# Substitutions in a minibinder for a bacterial DUF86 protein

The target was a bacterial DUF86 domain-containing protein.

Target sequence: MNIDVKRISQYIYEIKENTDDIKSILEDFSPEEILNNKRILKALKFSLVEIAESISLTIQHILAKNYGIPVKGYIDTIKKAREKNIIDESIYVSLKPFFDFRNILIHRYWQIDDSLLLKNVKENLESFYQFIETIREKFIK

Starting binder sequence: NEEEENEEEIEFLKSALESLEDIKKANKGSGASFVKLMFPIIDEDATIDEAIEAVKKKLKEAEQ

Here is the predicted structure of the unmutated complex.
Amino acid sequence: MNIDVKRISQYIYEIKENTDDIKSILEDFSPEEILNNKRILKALKFSLVEIAESISLTIQHILAKNYGIPVKGYIDTIKKAREKNIIDESIYVSLKPFFDFRNILIHRYWQIDDSLLLKNVKENLESFYQFIETIREKFIK
Amino acid sequence: NEEEENEEEIEFLKSALESLEDIKKANKGSGASFVKLMFPIIDEDATIDEAIEAVKKKLKEAEQ
């Protein structure tokens, strides 16, 4: 039942780096510039996938080490995080739809409206920072 | 294969519906939801209730 603080800190660093990368893209380029540049879109989408992976790995590690609980994929992981108070309800309501969306990004990428994606990402970046701070406060300090 | 894909679709639609209902319960009517991204026929301006109805309709169709 020993959380590996170095491992969780690395996952948190990866979430922060990818979130900061998305934030920089949104600050440095207009939506039109982003939509007309496939390399920028791919970088943004890659960062979103990496954020979802790193959040999931953080939670899985905590569930395994503190509770001895296995998980069955991304949705089960985030649901158990709420149940065990690893994250609060506000963070859960924001992140659960993001985990649902991650499945689309991997398996049904042709359904994605990139313009709508940019609007949703911009409005939801704060949820990633809130997750980082929650984990730092509860498990790293 | 087709039956497994349909079961995955039903499971995905149920998960998306849960997210929409959680958003409605939390009174988070502002801010875009990643759920709308998953359903291109849902207008960007759709209300949370309209999005829920659209997903329920798709779920009902998938379960037939």

Every structure and binding outcome here came from computation, not measurement.

Step 1. Arginine went in place of Ala32, a residue in the binder's second helix with no steady target contact. The substitution had a neutral influence on predicted binding and was not kept. Arginine found no steady partner either, which probably explains why its size and charge mattered so little.

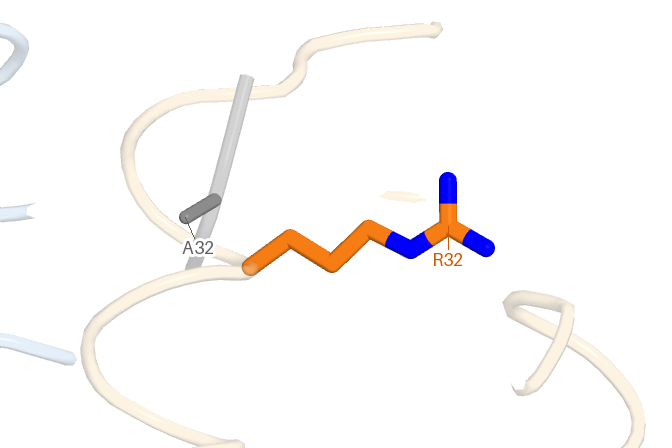
Arginine (orange) in place of Ala32 (gray), with the old binder laid onto the new pose and no target residue (blue in other close-ups) near enough to draw. Each close-up shows one of several predicted models, with close polar atoms joined by dashes; only those that persist from model to model count as bonds in the text.

Step 2. The binder's loop residue Pro40 only grazed target Gln111. With asparagine in its place, predicted affinity stood about level with that of the running best, so proline stayed. Asparagine hydrogen-bonded to the Gln111 backbone, and binder Ser33 gained a hydrogen bond to target Glu123. These bonds may merely have replaced ones to water.

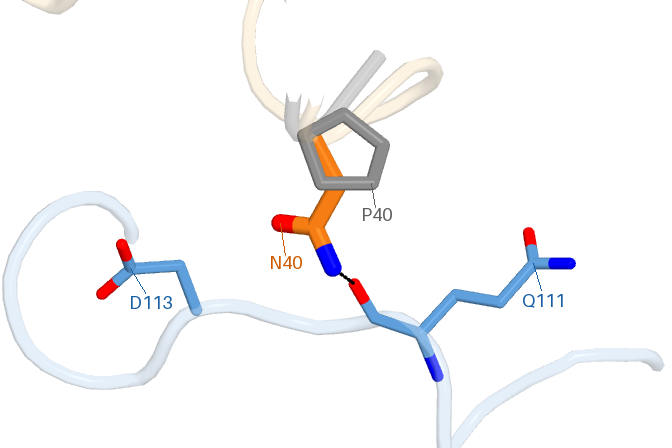
Asparagine in place of Pro40, with target Gln111 and Asp113.

Step 3. This step examined isoleucine in place of Ser15, a first-helix residue that hydrogen-bonded to target Lys96 and Asp100 and also held Lys96 through its backbone. Predicted binding was greatly diminished, and serine stayed. The variant could not be placed reliably on the target. Isoleucine lacks a hydroxyl and probably crowded a charged spot suited to a small polar group.

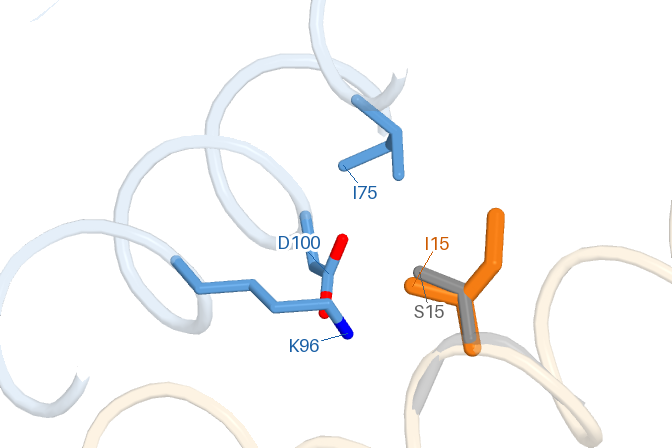
Isoleucine in place of Ser15, with target Ile75, Lys96 and Asp100.

Step 4. Three substitutions came together: tryptophan in place of Glu18, phenylalanine in place of Ser19 and histidine in place of Phe34. Glu18 had formed salt bridges with target Lys79 and Lys96, while Ser19 had hydrogen-bonded to target Lys96 and Asp100 and touched Pro97. Phe34, in the second helix, had rested against target Pro97, Phe98, Phe101 and Asn124. The variant was predicted to bind far less tightly than the running best and was dropped. No dependable arrangement of the complex emerged. Lost polar bonds, crowding or poorer hydrophobic packing could each have contributed.

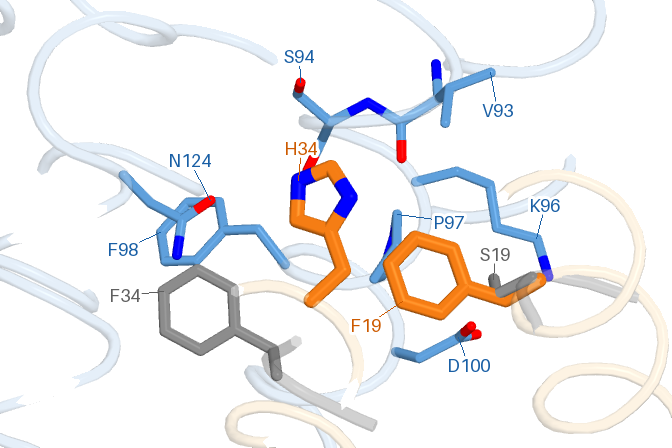
Histidine in place of Phe34 and phenylalanine in place of Ser19, laid onto the earlier pose, with target residues including Lys96, Pro97, Phe98 and Asp100.

Step 5. Arginine went in place of Leu37, a second-helix residue nestled against target Phe101, Leu116, Leu117 and Asn120. It greatly weakened the modelled interaction and was discarded. The binder's placement became uncertain, plausibly because this largely hydrophobic patch could not accommodate a long, charged side chain.

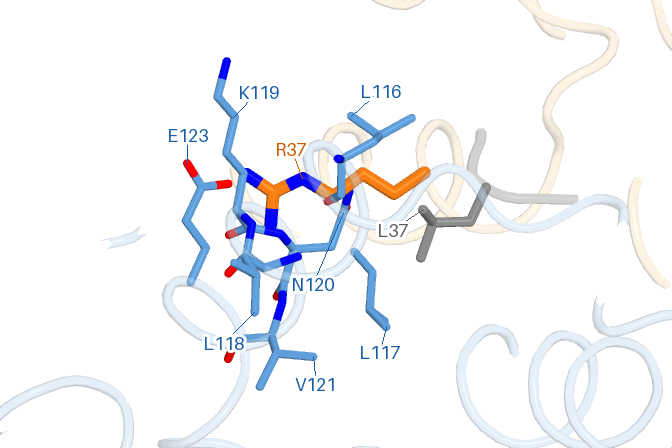
Arginine in place of Leu37, laid onto the earlier pose, with target residues including Leu116, Leu117 and Asn120.

Step 6. The binder received methionine in place of Ile23, tryptophan in place of Phe34 and isoleucine in place of Val35. Ile23 had only brushed target Val93 and Pro97, and Val35 had just reached that same proline, while Phe34 lay against target Pro97, Phe98, Phe101 and Asn124. In the prediction, this variant outperformed the running best by a wide margin, and all three substitutions were carried forward. Met23 now packed against target Val93 and Pro97, and Ile35 against target Pro97 and Asp100. Trp34 kept the old ring's partners and added target Asn120 and Val121. Fuller packing probably explains the gain, though no substitution could be credited alone.

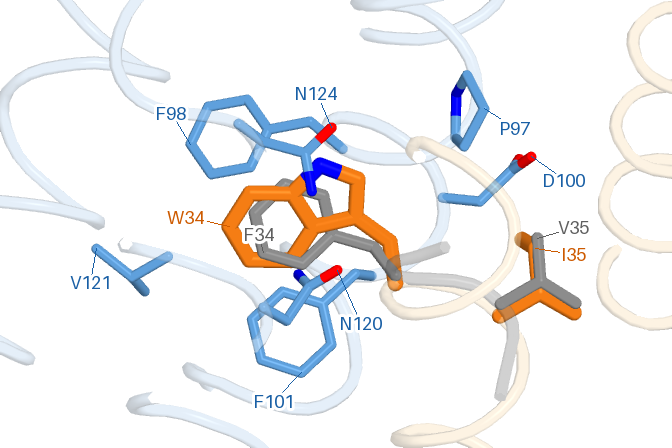
Tryptophan in place of Phe34 and isoleucine in place of Val35, with target residues including Pro97, Phe98, Phe101 and Val121.

Step 7. Lysine went in place of Glu11, a first-helix residue without a steady target partner. The charge reversal was neutral for predicted binding and was not adopted. Lysine made no lasting contact either, suggesting that this position lay outside the interface.

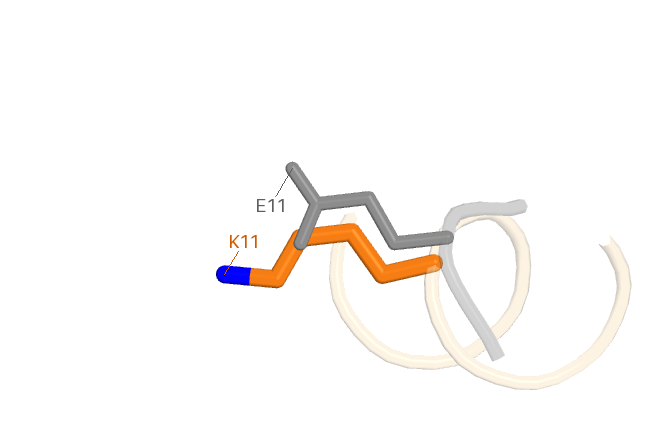
Lysine in place of Glu11, with no target residue near enough to draw.

Step 8. Glu9, in the binder's first helix, formed a salt bridge with target Arg108. With valine in its place, computed affinity stood below that of the running best, so glutamate remained. Valine leaned on target Trp110, and binder Phe12, Phe39 and Glu44 gained packing against target His107, Trp110 and Lys119, respectively. These additions apparently did not repay the lost charge pair.

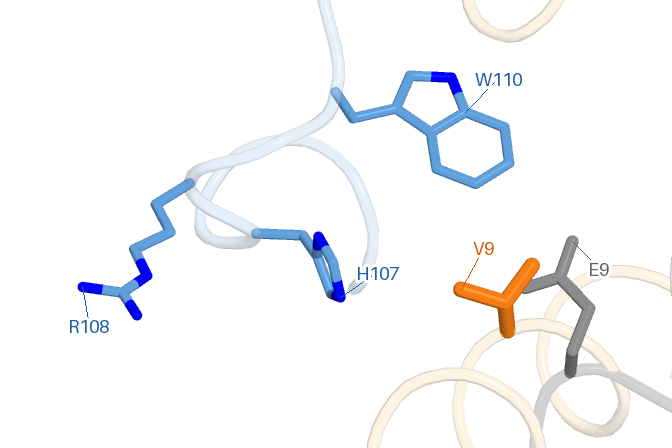
Valine in place of Glu9, with target His107, Arg108 and Trp110.

Step 9. This step examined threonine in place of Trp34, valine in place of Lys36 and tyrosine in place of Leu37. Lys36 had no steady contact, but Trp34 and Leu37 had covered the target patch around Phe98, Phe101, Leu117 and Val121. Predicted binding was sharply diminished, and none was kept. No trustworthy pose was found. Shrinking position 34 may have left a hollow, and enlarging position 37 may have caused crowding, but the effects could not be separated.

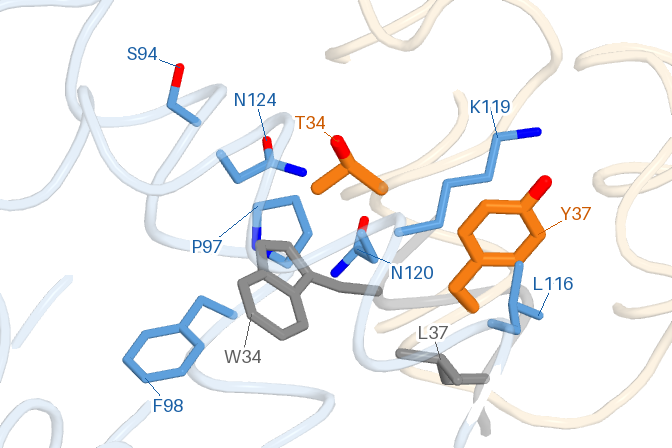
Threonine in place of Trp34 and tyrosine in place of Leu37, laid onto the earlier pose, with target residues including Pro97, Phe98, Leu116 and Asn120.

Step 10. Leucine went in place of Phe12, which lay in the first helix against target Asn103 and Ile104. The variant was predicted to bind more tightly and became the running best. Leucine kept only the Asn103 contact, and binder Ser33 lost a hydrogen bond to target Asn120. The contacts did not explain this gain.

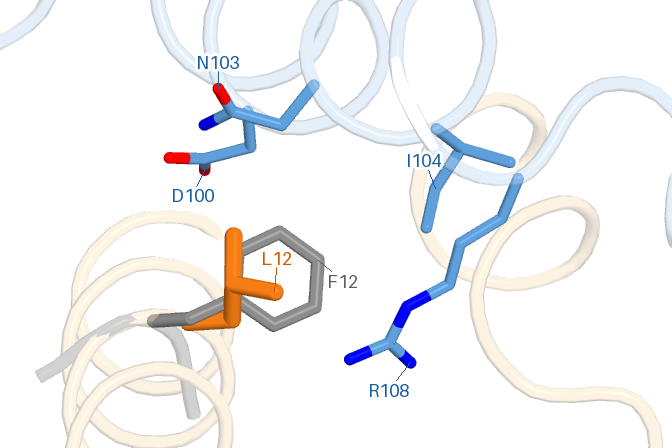
Leucine in place of Phe12, with target Asp100, Asn103, Ile104 and Arg108.

Step 11. Glycine went in place of Ser33, a second-helix residue that touched target Asn120, bonded to it through the backbone and hydrogen-bonded to target Asn124. The substitution strengthened the modelled interaction and was carried forward. Glycine hardly reached Asn120, but binder Trp34 gained packing there, and the backbone of binder Ser30 bonded to Asn124. Removing the side chain may have let its neighbours settle closer.

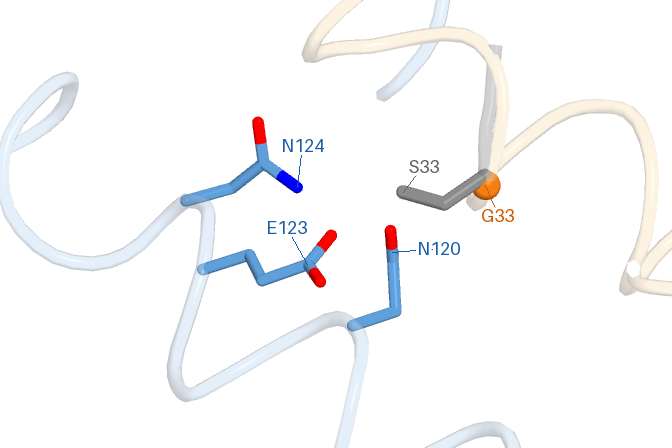
Glycine in place of Ser33, with target Asn120, Glu123 and Asn124.

Step 12. Lysine went in place of Asp22, a first-helix residue that skimmed target Tyr92 and Val93. The running best remained the better predicted binder. Lysine formed a salt bridge with target Glu89 and lay against Tyr92, but binder Glu9 lost its bridge to target Arg108. Binder Ser19 also left target Pro97, and binder Leu12 shifted from target Asn103 to Asp100. The local gain seemingly came at a cost along the helix.

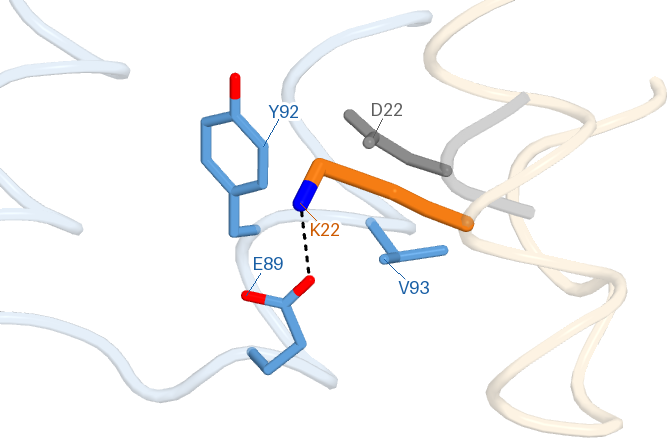
Lysine in place of Asp22, with target Glu89, Tyr92 and Val93.

Step 13. Threonine went in place of Lys36, which made only glancing contact with target Leu116. The substitution disfavored predicted binding and was dropped. Threonine touched Leu116 just as lightly, so the contacts offered no explanation. Its side chain branches close to the backbone, which may have suited the second helix less well.

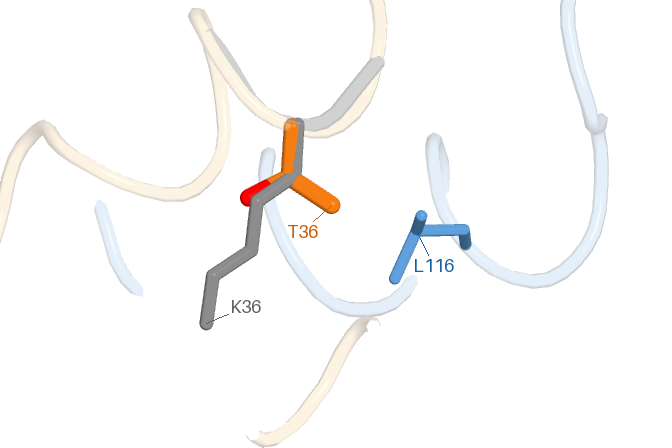
Threonine in place of Lys36, with target Leu116.

Step 14. Ala26, in the binder's first helix, rested on target Val93. With isoleucine in its place, predicted affinity stood roughly level with that of the running best, and alanine stayed. Isoleucine reached target Glu89 as well, and binder Glu8 and Glu18 gained salt bridges to target Arg108 and Lys96, respectively. However, binder Ser19 lost contact with target Pro97 and Asp100, so gains and losses may have cancelled.

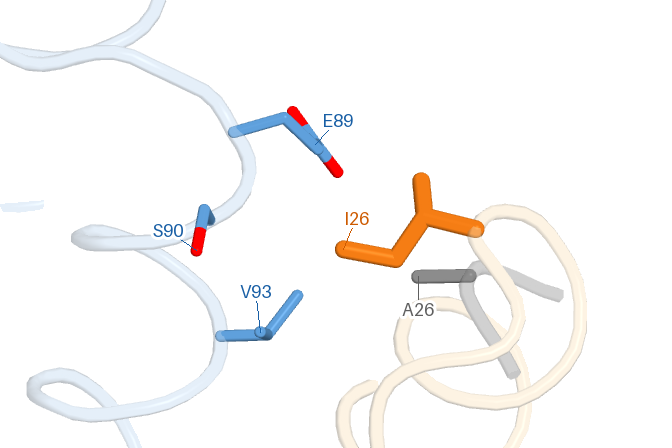
Isoleucine in place of Ala26, with target Glu89, Ser90 and Val93.

Step 15. This step examined valine in place of Leu37, the binder's contact with target Phe101, Leu116, Leu117 and Asn120. Predicted binding was diminished, and leucine stayed. Valine kept the same partners, but despite some new contacts elsewhere, binder Ser19 and Ser30 lost their hydrogen bonds to target Asp100 and Asn124, respectively. The shorter side chain probably filled the patch less snugly.

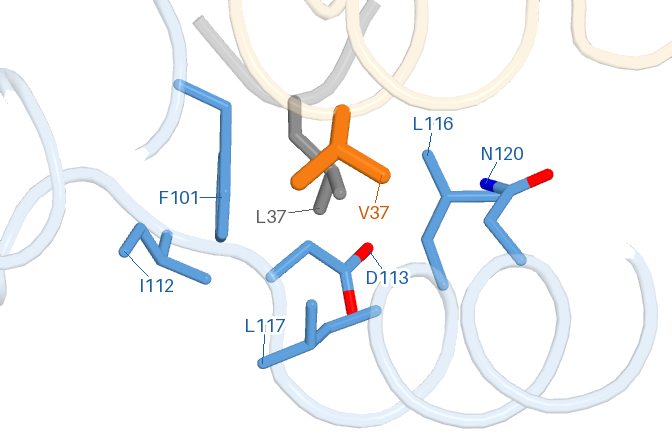
Valine in place of Leu37, with target residues including Phe101, Leu116, Leu117 and Asn120.

Step 16. Alanine went in place of Ser19, which hydrogen-bonded to target Lys96 and Asp100 and touched Pro97. The variant was expected to bind less tightly than the running best and was set aside. Alanine kept only the Pro97 contact, pointing to the missing hydroxyl as the likely cause. Binder Asp22 also came near the like-charged target Glu89, and binder Ile35 lost contact with Asp100.

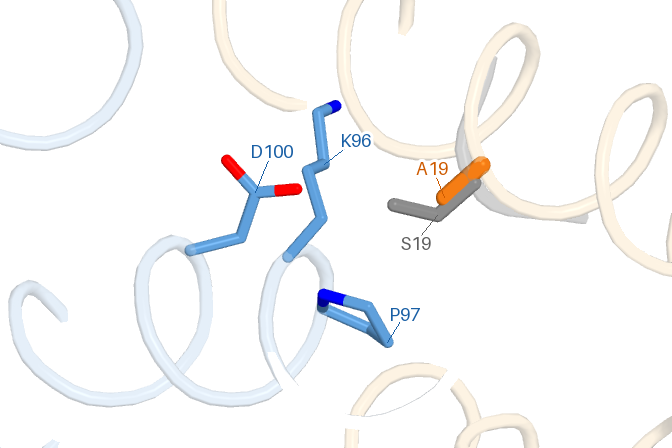
Alanine in place of Ser19, with target Lys96, Pro97 and Asp100.

Step 17. Proline went in place of Leu37, again at the patch formed by target Phe101, Leu116, Leu117 and Asn120. It weakened the computed interaction and was not kept. Proline made a backbone hydrogen bond with target Asp113 but lost Phe101 and Asn120, and among other shifts, binder Glu9 lost its bridge to target Arg108. The ring probably lacked leucine's reach and may have distorted the helix.

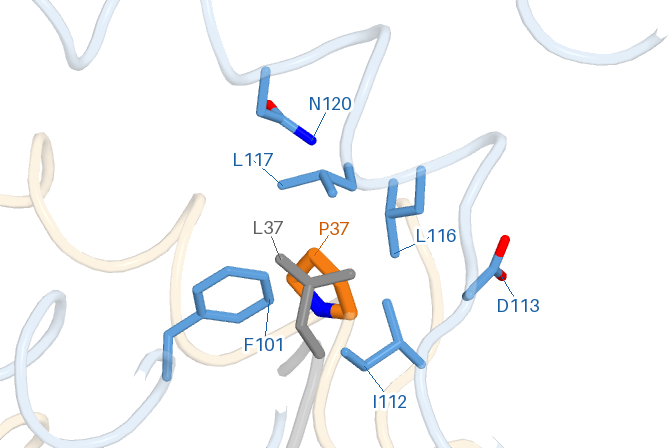
Proline in place of Leu37, with target residues including Phe101, Asp113, Leu116 and Leu117.

Step 18. Leucine went in place of Met23, which sat against target Val93 and Pro97. The variant about matched the running best in predicted binding, so methionine remained. Leucine held the same partners, and binder Asp22 gained packing on Val93. Either hydrophobic side chain seemed able to cover this spot.

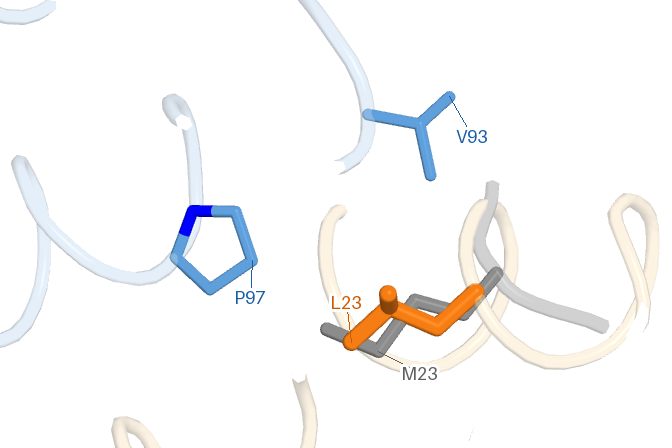
Leucine in place of Met23, with target Val93 and Pro97.

The overall best design came from step 11 and carried Leu12, Met23, Gly33, Trp34 and Ile35. It was predicted to bind far better than the starting binder, with a confidently modelled interface.

Final binder sequence: NEEEENEEEIELLKSALESLEDMKKANKGSGAGWIKLMFPIIDEDATIDEAIEAVKKKLKEAEQ

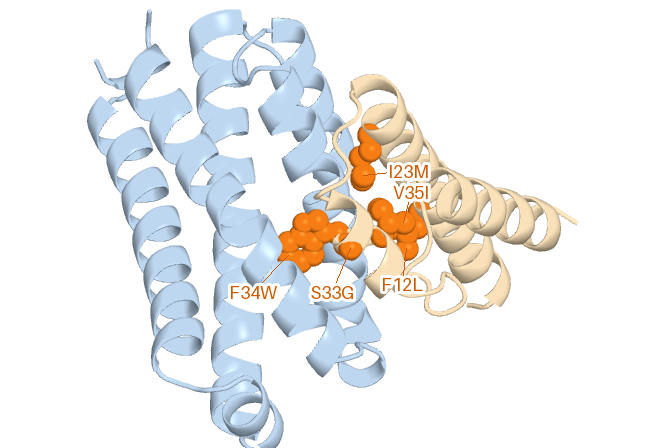
The final complex, with the target pale blue, the binder pale orange and side chains that differ from the start as orange spheres.

The predictions favored a binder whose second helix covered the target's hydrophobic surface around Pro97, Phe98, Phe101, Leu116 and Leu117. Leucine was the best residue tried at binder position 37, ahead of valine, proline and especially arginine. Binder Trp34, Ile35 and the unvaried Met38 completed this packing, although the case for a large aromatic at 34 and isoleucine at 35 rested on combined substitutions. Glycine was preferred to serine at 33, and lysine to threonine at 36.

Along the binder's first helix, the predictions favored small hydrogen-bonding serines at 15 and 19 facing target Lys96 and Asp100, and glutamate at 9 facing target Arg108. They preferred leucine to phenylalanine at 12 and accepted methionine or leucine at 23. They disfavored nonpolar replacements for those serines or that glutamate, as well as lysine at 22, whose new salt bridge came with the loss of an existing one.